How do you grip a largely helical surface where greasy side chains lie right beside charged ones? That was the problem at this site, which mixed leucines, methionine and phenylalanine with acids and lysines. Burying the first group is generally favorable, while burying the second without partners is costly.

The target was a bacterial DNA-binding protein, or possibly one domain of it: MKYLIDTHIFLWMLFDETKLTEQAKKILSNINNEIYISLVSYWEISLKFSIGKIELEGIKPDELPDKAKDLGIQLLKITEYEVSTFYKLPRFEHKDPFDRLIIWQAINNNLILISKDKNFEDYLKFGLRLL

The starting binder was this nanobody: QVQLVESGGGLVQAGDSLRLSCAASGRTLGIYTMGWFRQAPGKERERVASIKVVIGRTDYADSVKGRFTISRDNAKRTLYLQMNTLKPEDTAVYYCAAEVGFLPWYWGQGTQVTVSS

In silico complex, binder last:
């Protein structure tokens, strides 16, 4: 199965696995699953780090791609199509552009999004598969 | 599958230092935590030190804080335990262990450390 993790899931895998559900841990540990992280998540982390909203315990954001590779996490790049068609995704109560672009990528790439944010359920009717 | 092989155990005098090594081989992708555990005769296995491999966070049992140092050489996929100021109560079989994914730990065969007075 092919999965996309949101930014919080990625950070919890690295820093606080107690926040992951047992179901998520099983999926993330299964060698037959393809686990992706969006390029958007790295941008979000770097931005929030620079303004003091994320703490990485002495690690810098530019170290994270190599650490993700060590965990078997693959990069999902952003395409011109994805960013130019982003306007088609309704906003609802979600103001965070990083979250909405990650959702849009999950839909367009037919990936199951792993997230604990209940507000993402609003996008199920637009083709989001949510775990 | 991860294979762990400990080395560097032996007989030393109280106050001496010893460095344990653990070579990891096989499918080492996805290791989240590595650690050293020990088991003295008649006692339960206890955690000595651990390191979250990706982020470098270390944790130590109270009985070894300030004396033991865990470290890892990522290029050689080798875990180390530097044991300084050894005491007779440090006598045990020392085990290397690794957590792959969030699944049960893999264990090495152990190496004996004996500290005489």
């Amino acid at each position: 199965m092919k999965y996309l993790i949101d930014t919080h899931i990625f950070l919890w895998m690295l820093f606080d696995e107690t926040k992951l559900t047992e179901q998520a841990k099983k999926i993330l540990s299964n060698i037959n699953n393809e686990i992706y992280i969006s390029l958007v998540s790295y941008w979000e982390i770097s931005l929030k780090f620079s303004i003091g909203k994320i703490e990485l315990e002495g690690i810098k954001p530019d170290e994270l791609p190599d650490k993700a590779k060590d965990l078997g996490i693959q990069l999902l790049k952003i395409t011109e199509y994805e960013v130019s068609t982003f306007y088609k995704l309704p906003r609802f109560e979600h103001k965070d552009p990083f979250d909405r672009l990650i959702i849009w990528q999950a839909i367009n790439n037919n990936l199951i999004l792993i997230s604990k944010d209940k507000n993402f359920e609003d996008y199920l009717k637009f083709g989001l598969r949510l775990l | 599958q991860v294979q762990l092989v400990e080395s560097g155990g032996g007989l030393v005098q109280a106050g001496d230092s010893l460095r344990l090594s653990c070579a990891a081989s096989g499918r080492t992708l996805g290791i989240y935590t590595m650690g050293w555990f020990r088991q003295a005769p008649g006692k339960e296995r206890e955690r000595v030190a651990s390191i979250k491999v990706v982020i470098g966070r270390t944790d130590y049992a109270d009985s070894v804080k300030g004396r033991f140092t865990i470290s890892r050489d990522n290029a050689k996929r080798t875990l180390y335990l530097q044991m300084n100021t050894l005491k007779p109560e440090d006598t045990a079989v020392y085990y290397c262990a690794a957590e792959v994914g969030f699944l049960p730990w893999y264990w090495g065969q152990g190496t004996q450390v004996t500290v005489s007075s």

All the structures and binding effects you will meet here were computed, and none was measured. Numbering runs sequentially along each chain, without an antibody scheme.

At the start, the binder's CDR1 loop lay against target Met13, Asp70, Leu71 and Gly72. CDR2 covered a hydrophobic patch around target Leu14 and Phe15, and CDR3 reached from target Met13 to Ser29. Each mutant was built on the running best and compared with it.

## Positions 27, 32 and 103

After Arg27Pro/Tyr32Phe/Leu103Trp, the binder was predicted to bind more loosely. In CDR1, Arg27 had made no lasting contact, while Tyr32 had rested on target Met13 and Leu71. Leu103, in CDR3, had leaned on target Ser29. The mutant could not be placed reliably, so a stiffening proline and a bulky tryptophan were only suspects. We kept the starting design.

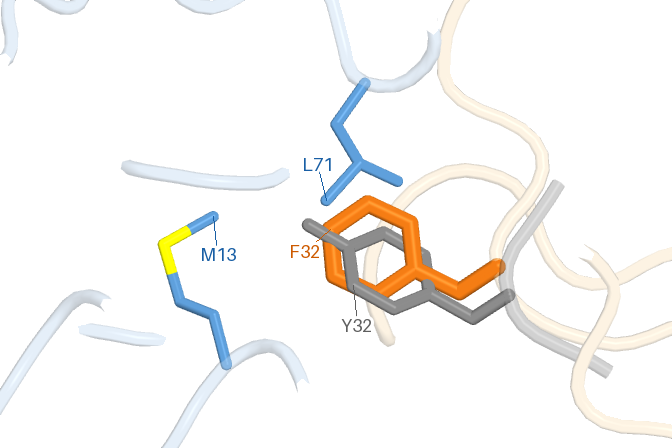
Tyr32Phe beside target Met13 and Leu71, with the old side chain gray, the new one orange and target residues blue. Throughout, dashed lines are the polar contacts of just the one model drawn; a bond that most other predictions lack is treated as absent in the text.

## Positions 54, 101 and 103

According to the structural model, Val54Ile/Gly101Ser/Leu103Thr decreased binding. Val54, in CDR2, had nestled against target Leu14, Lys67 and Leu71, its backbone hydrogen-bonding to Lys67. Gly101 had grazed target Ser29, where Leu103 also sat. An extra carbon may have crowded position 54, but without a trustworthy pose we could not tell, and the start remained the running best.

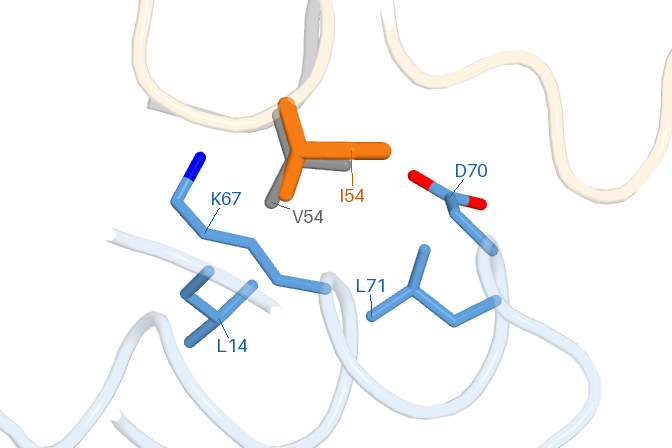
Val54Ile among target Leu14, Lys67, Asp70 and Leu71.

## Positions 32, 99 and 102

Following Tyr32Phe/Glu99Arg/Phe102Tyr, the modelled complex was more stable. Look first at CDR3. The binder's Glu99 had sat near target Glu17, acid against acid, and arginine turned that repulsion into a salt bridge. Tyr102 kept the old ring's packing on target Glu17, Leu20 and Lys25, along with its backbone hydrogen bond to Ser29. It also added a hydrogen bond to the Met13 backbone, the kind a hydroxyl makes possible.

Phe32 covered target Met13 and Leu71 as tyrosine had. Both CDR3 changes made chemical sense, though neither was tested alone. All three mutations entered the running best.

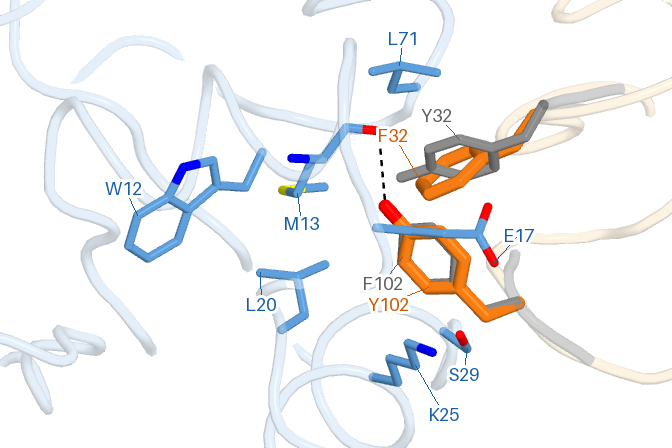
Phe102Tyr and Tyr32Phe with target Met13, Glu17, Leu20, Lys25, Ser29 and Leu71.

## Position 103

After Leu103His, the binder was expected to bind far more loosely. Leucine had packed against target Ser29, and with histidine no dependable pose emerged. Here one mutation was responsible, though so modest a contact hardly explained so large a drop. Leucine stayed.

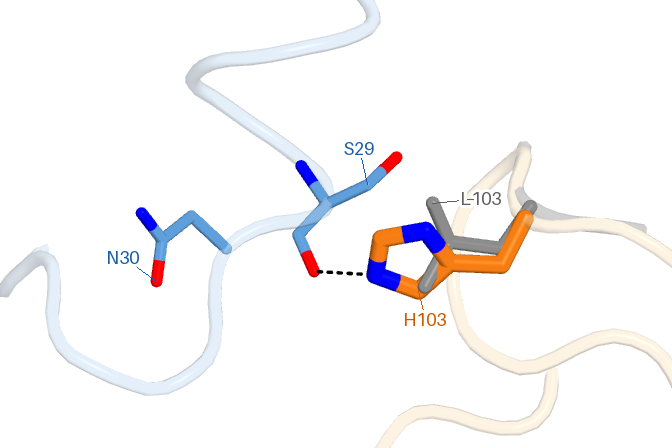
Leu103His next to target Ser29 and Asn30.

## Positions 29, 32 and 52

In the model, Leu29Ser/Phe32Tyr/Lys52Leu sharply decreased binding. The binder's Leu29 had only skimmed target Lys69, Asp70 and Gly72, and Phe32 had covered Met13 and Leu71. Lys52, in CDR2, had formed another salt bridge to target Glu17, which leucine cannot do. That loss was a plausible cause, but the mutant's placement was uncertain. We carried nothing forward.

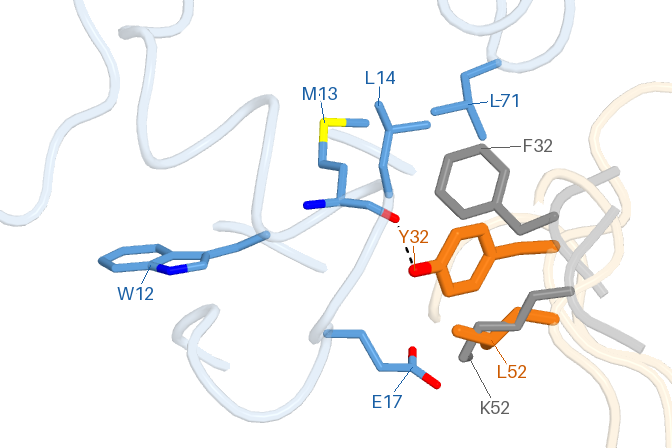
Phe32Tyr and Lys52Leu near target Met13, Leu14, Glu17 and Leu71.

## Positions 27, 29 and 102

Following Arg27Tyr/Leu29Ile/Tyr102Lys, the predicted complex was much less stable, with no convincing pose. In the running best, Arg27 lay against target Ile31 and Leu29 made only glancing contacts. Tyr102 had more to lose. Lysine would trade its broad ring for a flexible chain and might bring positive charge near target Lys25. The running best stood.

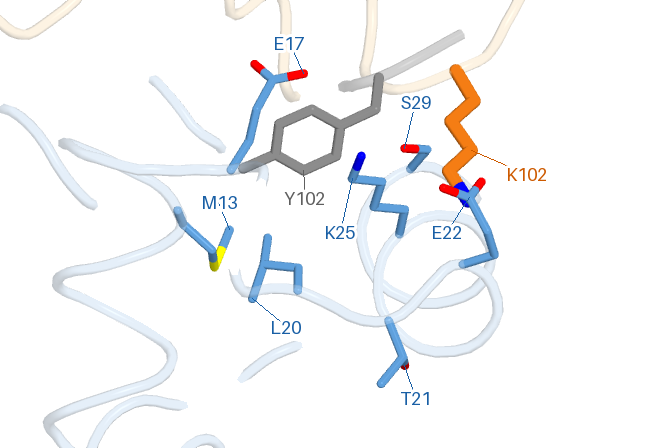
Tyr102Lys overlaid on the earlier pose, with target Met13, Glu17, Leu20, Lys25 and Ser29.

## Positions 30, 100 and 103

After Gly30Lys/Val100Ile/Leu103His, the binder was predicted to bind more tightly. Gly30, in CDR1, had just brushed target Asp70 and Leu71, whereas the long lysine reached the backbone of target Leu28 and hydrogen-bonded there. Ile100 gave up valine's faint touch on target Ser29, and His103 packed on that serine as leucine had.

Remember that Leu103His alone had been strongly unfavorable in the model, so context mattered. The lysine's new bond was the most visible explanation, though it was not isolated. This mutant became the running best.

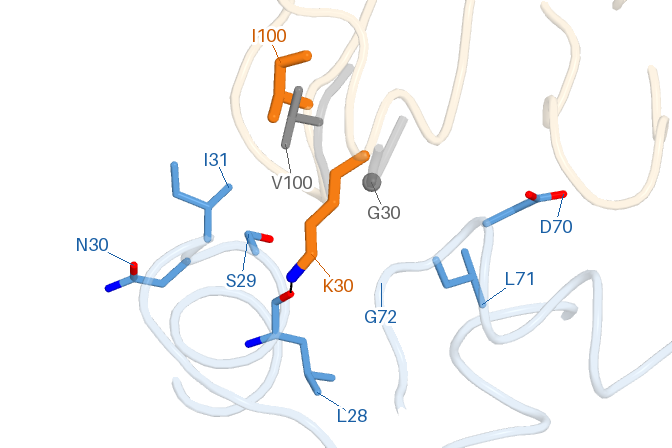
Gly30Lys and Val100Ile with target Leu28, Ser29, Asp70 and Leu71.

## Positions 55, 57 and 102

According to the model, Ile55Val/Arg57Ser/Tyr102Ala greatly decreased binding. In CDR2, Ile55 had packed on target Leu14, Phe15 and Ile59, while Arg57 had paired with target Glu57 and hydrogen-bonded to the Phe15 backbone. All three mutations shortened well-engaged side chains, presumably removing too much at once. No reliable pose remained, and none was kept.

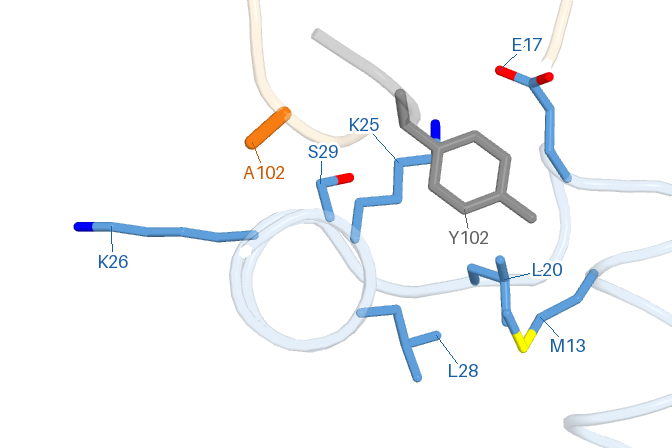
Tyr102Ala superimposed on the earlier pose, near target Met13, Glu17, Leu20 and Lys25.

## Positions 30, 32 and 103

Following Lys30Gly/Phe32Tyr/His103Gly, the computed complex was less stable. Glycine at 30 lost the hydrogen bond to target Leu28, and glycine at 103 scarcely reached target Ser29. Tyr32 kept the contacts with target Met13 and Leu71. The binder's Leu29 settled onto target Asp70, apparently too little compensation for two missing side chains. The running best was unchanged.

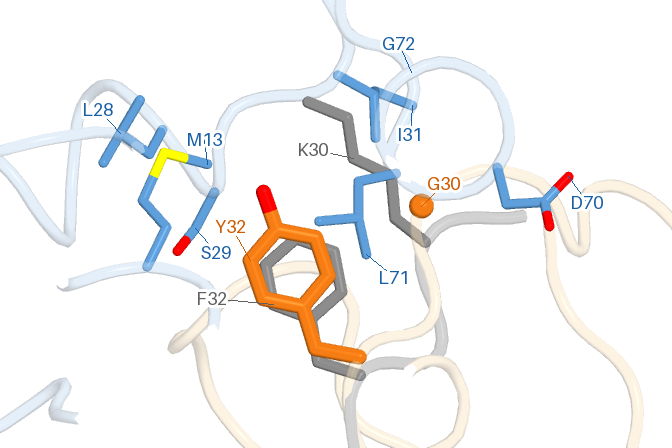
Lys30Gly and Phe32Tyr beside target Met13, Leu28, Asp70 and Leu71.

## Position 31

After Ile31Leu, the binder was expected to bind more tightly. Neither side chain at this CDR1 position touched the target consistently, yet the binder's Val54 gained packing on target Asp70. Perhaps moving the branch point let the loops settle differently, though the contacts could not establish that. Leu31 joined the running best.

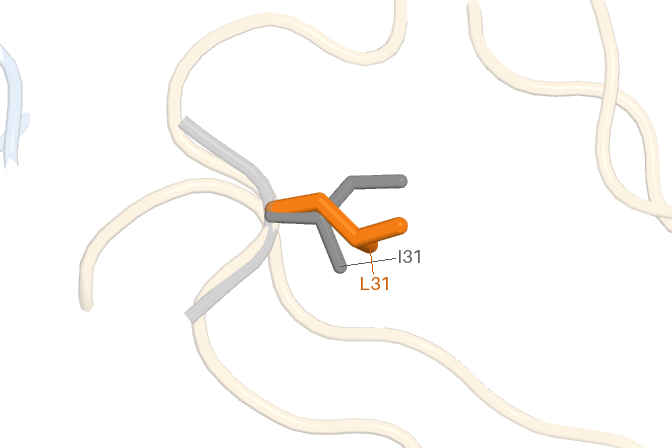
Ile31Leu, with no target residue near enough to be drawn.

## Positions 30, 102 and 103

In the structural model, Lys30Gly/Tyr102Phe/His103Leu decreased binding. Gly30 exchanged the bond to target Leu28 for a backbone-to-backbone hydrogen bond with Asp70. Phe102 still packed broadly, now touching target Leu28 too, but lost the hydrogen bond to Met13. Leu103 remained on target Ser29.

Elsewhere, Leu29 gained contact with target Gly72, and Val54 lost Asp70. The result suggested that the lysine and tyrosine bonds were worth more than their replacements. We kept the running best.

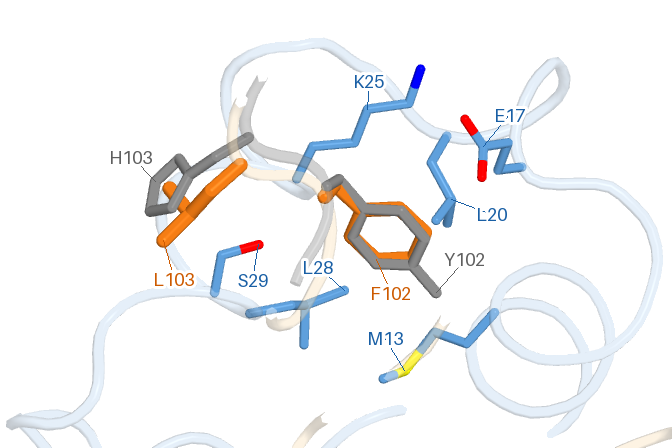
Tyr102Phe and His103Leu with target Met13, Glu17, Leu20, Lys25, Leu28 and Ser29.

## Positions 32, 54 and 102

Following Phe32Met/Val54Met/Tyr102Asn, the modelled complex was far less stable. Phe32 had rested on target Leu71, and Val54 on Lys67, Asp70 and Leu71. Flexible methionines may have fitted less snugly, and asparagine offers hydrogen bonds without tyrosine's reach or surface. With no credible pose to inspect, those remained guesses, and the mutant was dropped.

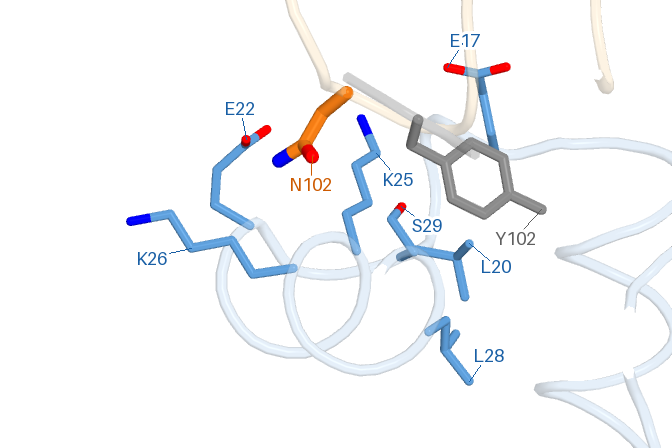
Tyr102Asn laid onto the earlier pose, beside target Glu17, Leu20, Lys25 and Ser29.

## Positions 30, 101 and 102

After Lys30His/Gly101Ser/Tyr102Arg, the binder was predicted to bind much more loosely, and its position was unresolved. Histidine may have been too short to copy lysine's bond to target Leu28. Serine would restrict the loop where glycine had grazed target Ser29, and arginine would put a charge where tyrosine had packed on target Leu20 and Lys25. The running best held.

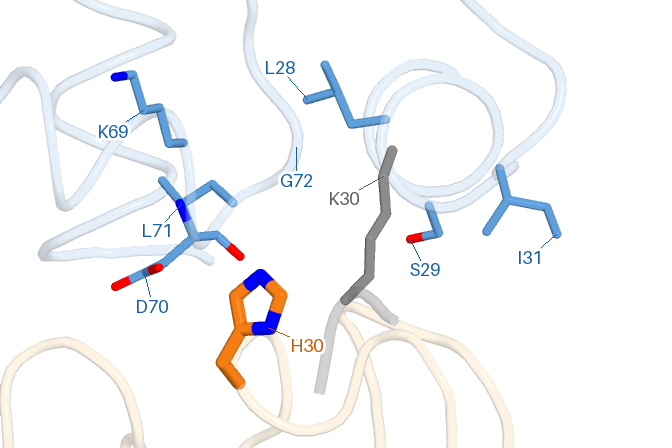
Lys30His overlaid on the earlier pose, near target Leu28, Asp70 and Leu71.

## Positions 27, 57 and 102

According to the model, Arg27Ala/Arg57Lys/Tyr102Glu decreased binding severely, leaving no dependable pose. Arg27 had only brushed target Ile31. Lysine at 57 kept the charge, but perhaps not arginine's ability to engage both target Glu57 and the Phe15 backbone. Glutamate at 102 removed the ring and risked repelling target Glu17. We adopted none of them.

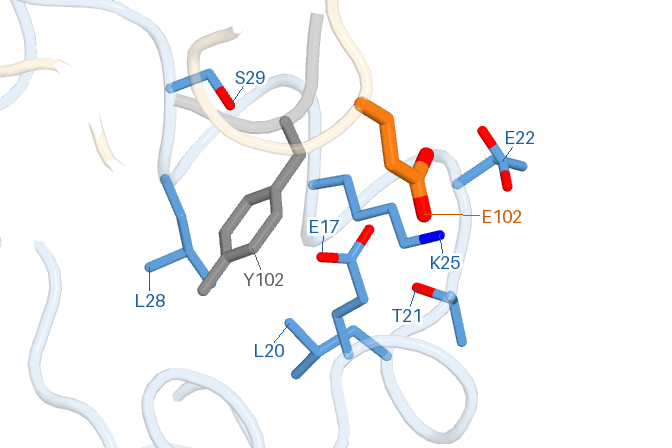
Tyr102Glu superimposed on the earlier pose, with target Glu17, Leu20 and Lys25.

## Positions 32, 52 and 102

Following Phe32Val/Lys52Leu/Tyr102Ser, the predicted complex was much less stable. Valine offered less surface to target Leu71, leucine could not pair with target Glu17, and serine's hydroxyl probably fell short of the target's Met13 backbone. The mutant could not be positioned reliably, so the blame could not be divided, and it was set aside.

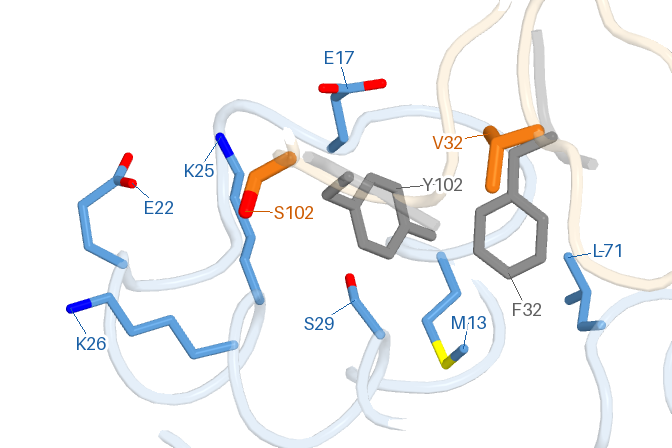
Tyr102Ser and Phe32Val laid onto the earlier pose, near target Met13, Glu17, Lys25 and Leu71.

That left the Ile31Leu mutant as the overall best, carrying Gly30Lys/Ile31Leu/Tyr32Phe/Glu99Arg/Val100Ile/Phe102Tyr/Leu103His relative to the start. It was predicted to bind far better than the starting design, with moderate confidence in the interface.

Here is its sequence: QVQLVESGGGLVQAGDSLRLSCAASGRTLKLFTMGWFRQAPGKERERVASIKVVIGRTDYADSVKGRFTISRDNAKRTLYLQMNTLKPEDTAVYYCAARIGYHPWYWGQGTQVTVSS

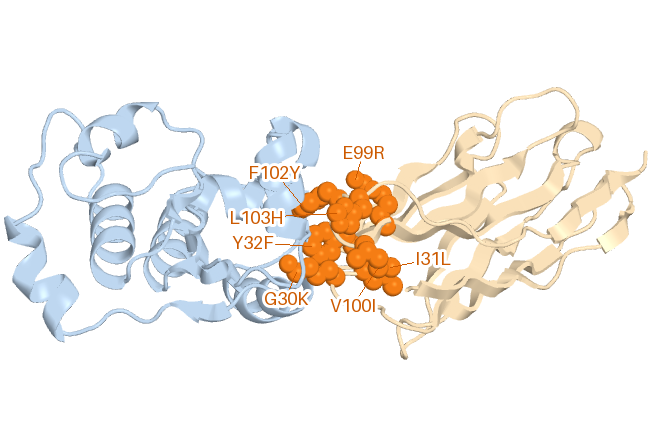
The whole final complex, with the target pale blue, the binder pale orange and side chains that differ from the start as orange spheres.

So what did this target want? The predictions favored an aromatic ring at binder position 102, preferably tyrosine, packing on target Glu17, Leu20 and Lys25 and bonding to the Met13 backbone. Every mutant without a ring there fared far worse, though each carried other mutations too.

They also favored positive partners for the target's acids, with Lys52 and Arg99 at Glu17 and Arg57 at target Glu57. Hydrophobic Phe32, Val54 and Ile55 covered the patch running from target Leu71 to Leu14, Phe15 and Ile59. Lys30 supplied a long donor for the target's Leu28 backbone, Leu31 seemed to help indirectly, and His103 suited target Ser29 only in context.

What the predictions argued against was placing an acid near target Glu17, giving up the salt bridges, or putting a small or charged side chain in place of the ring at 102.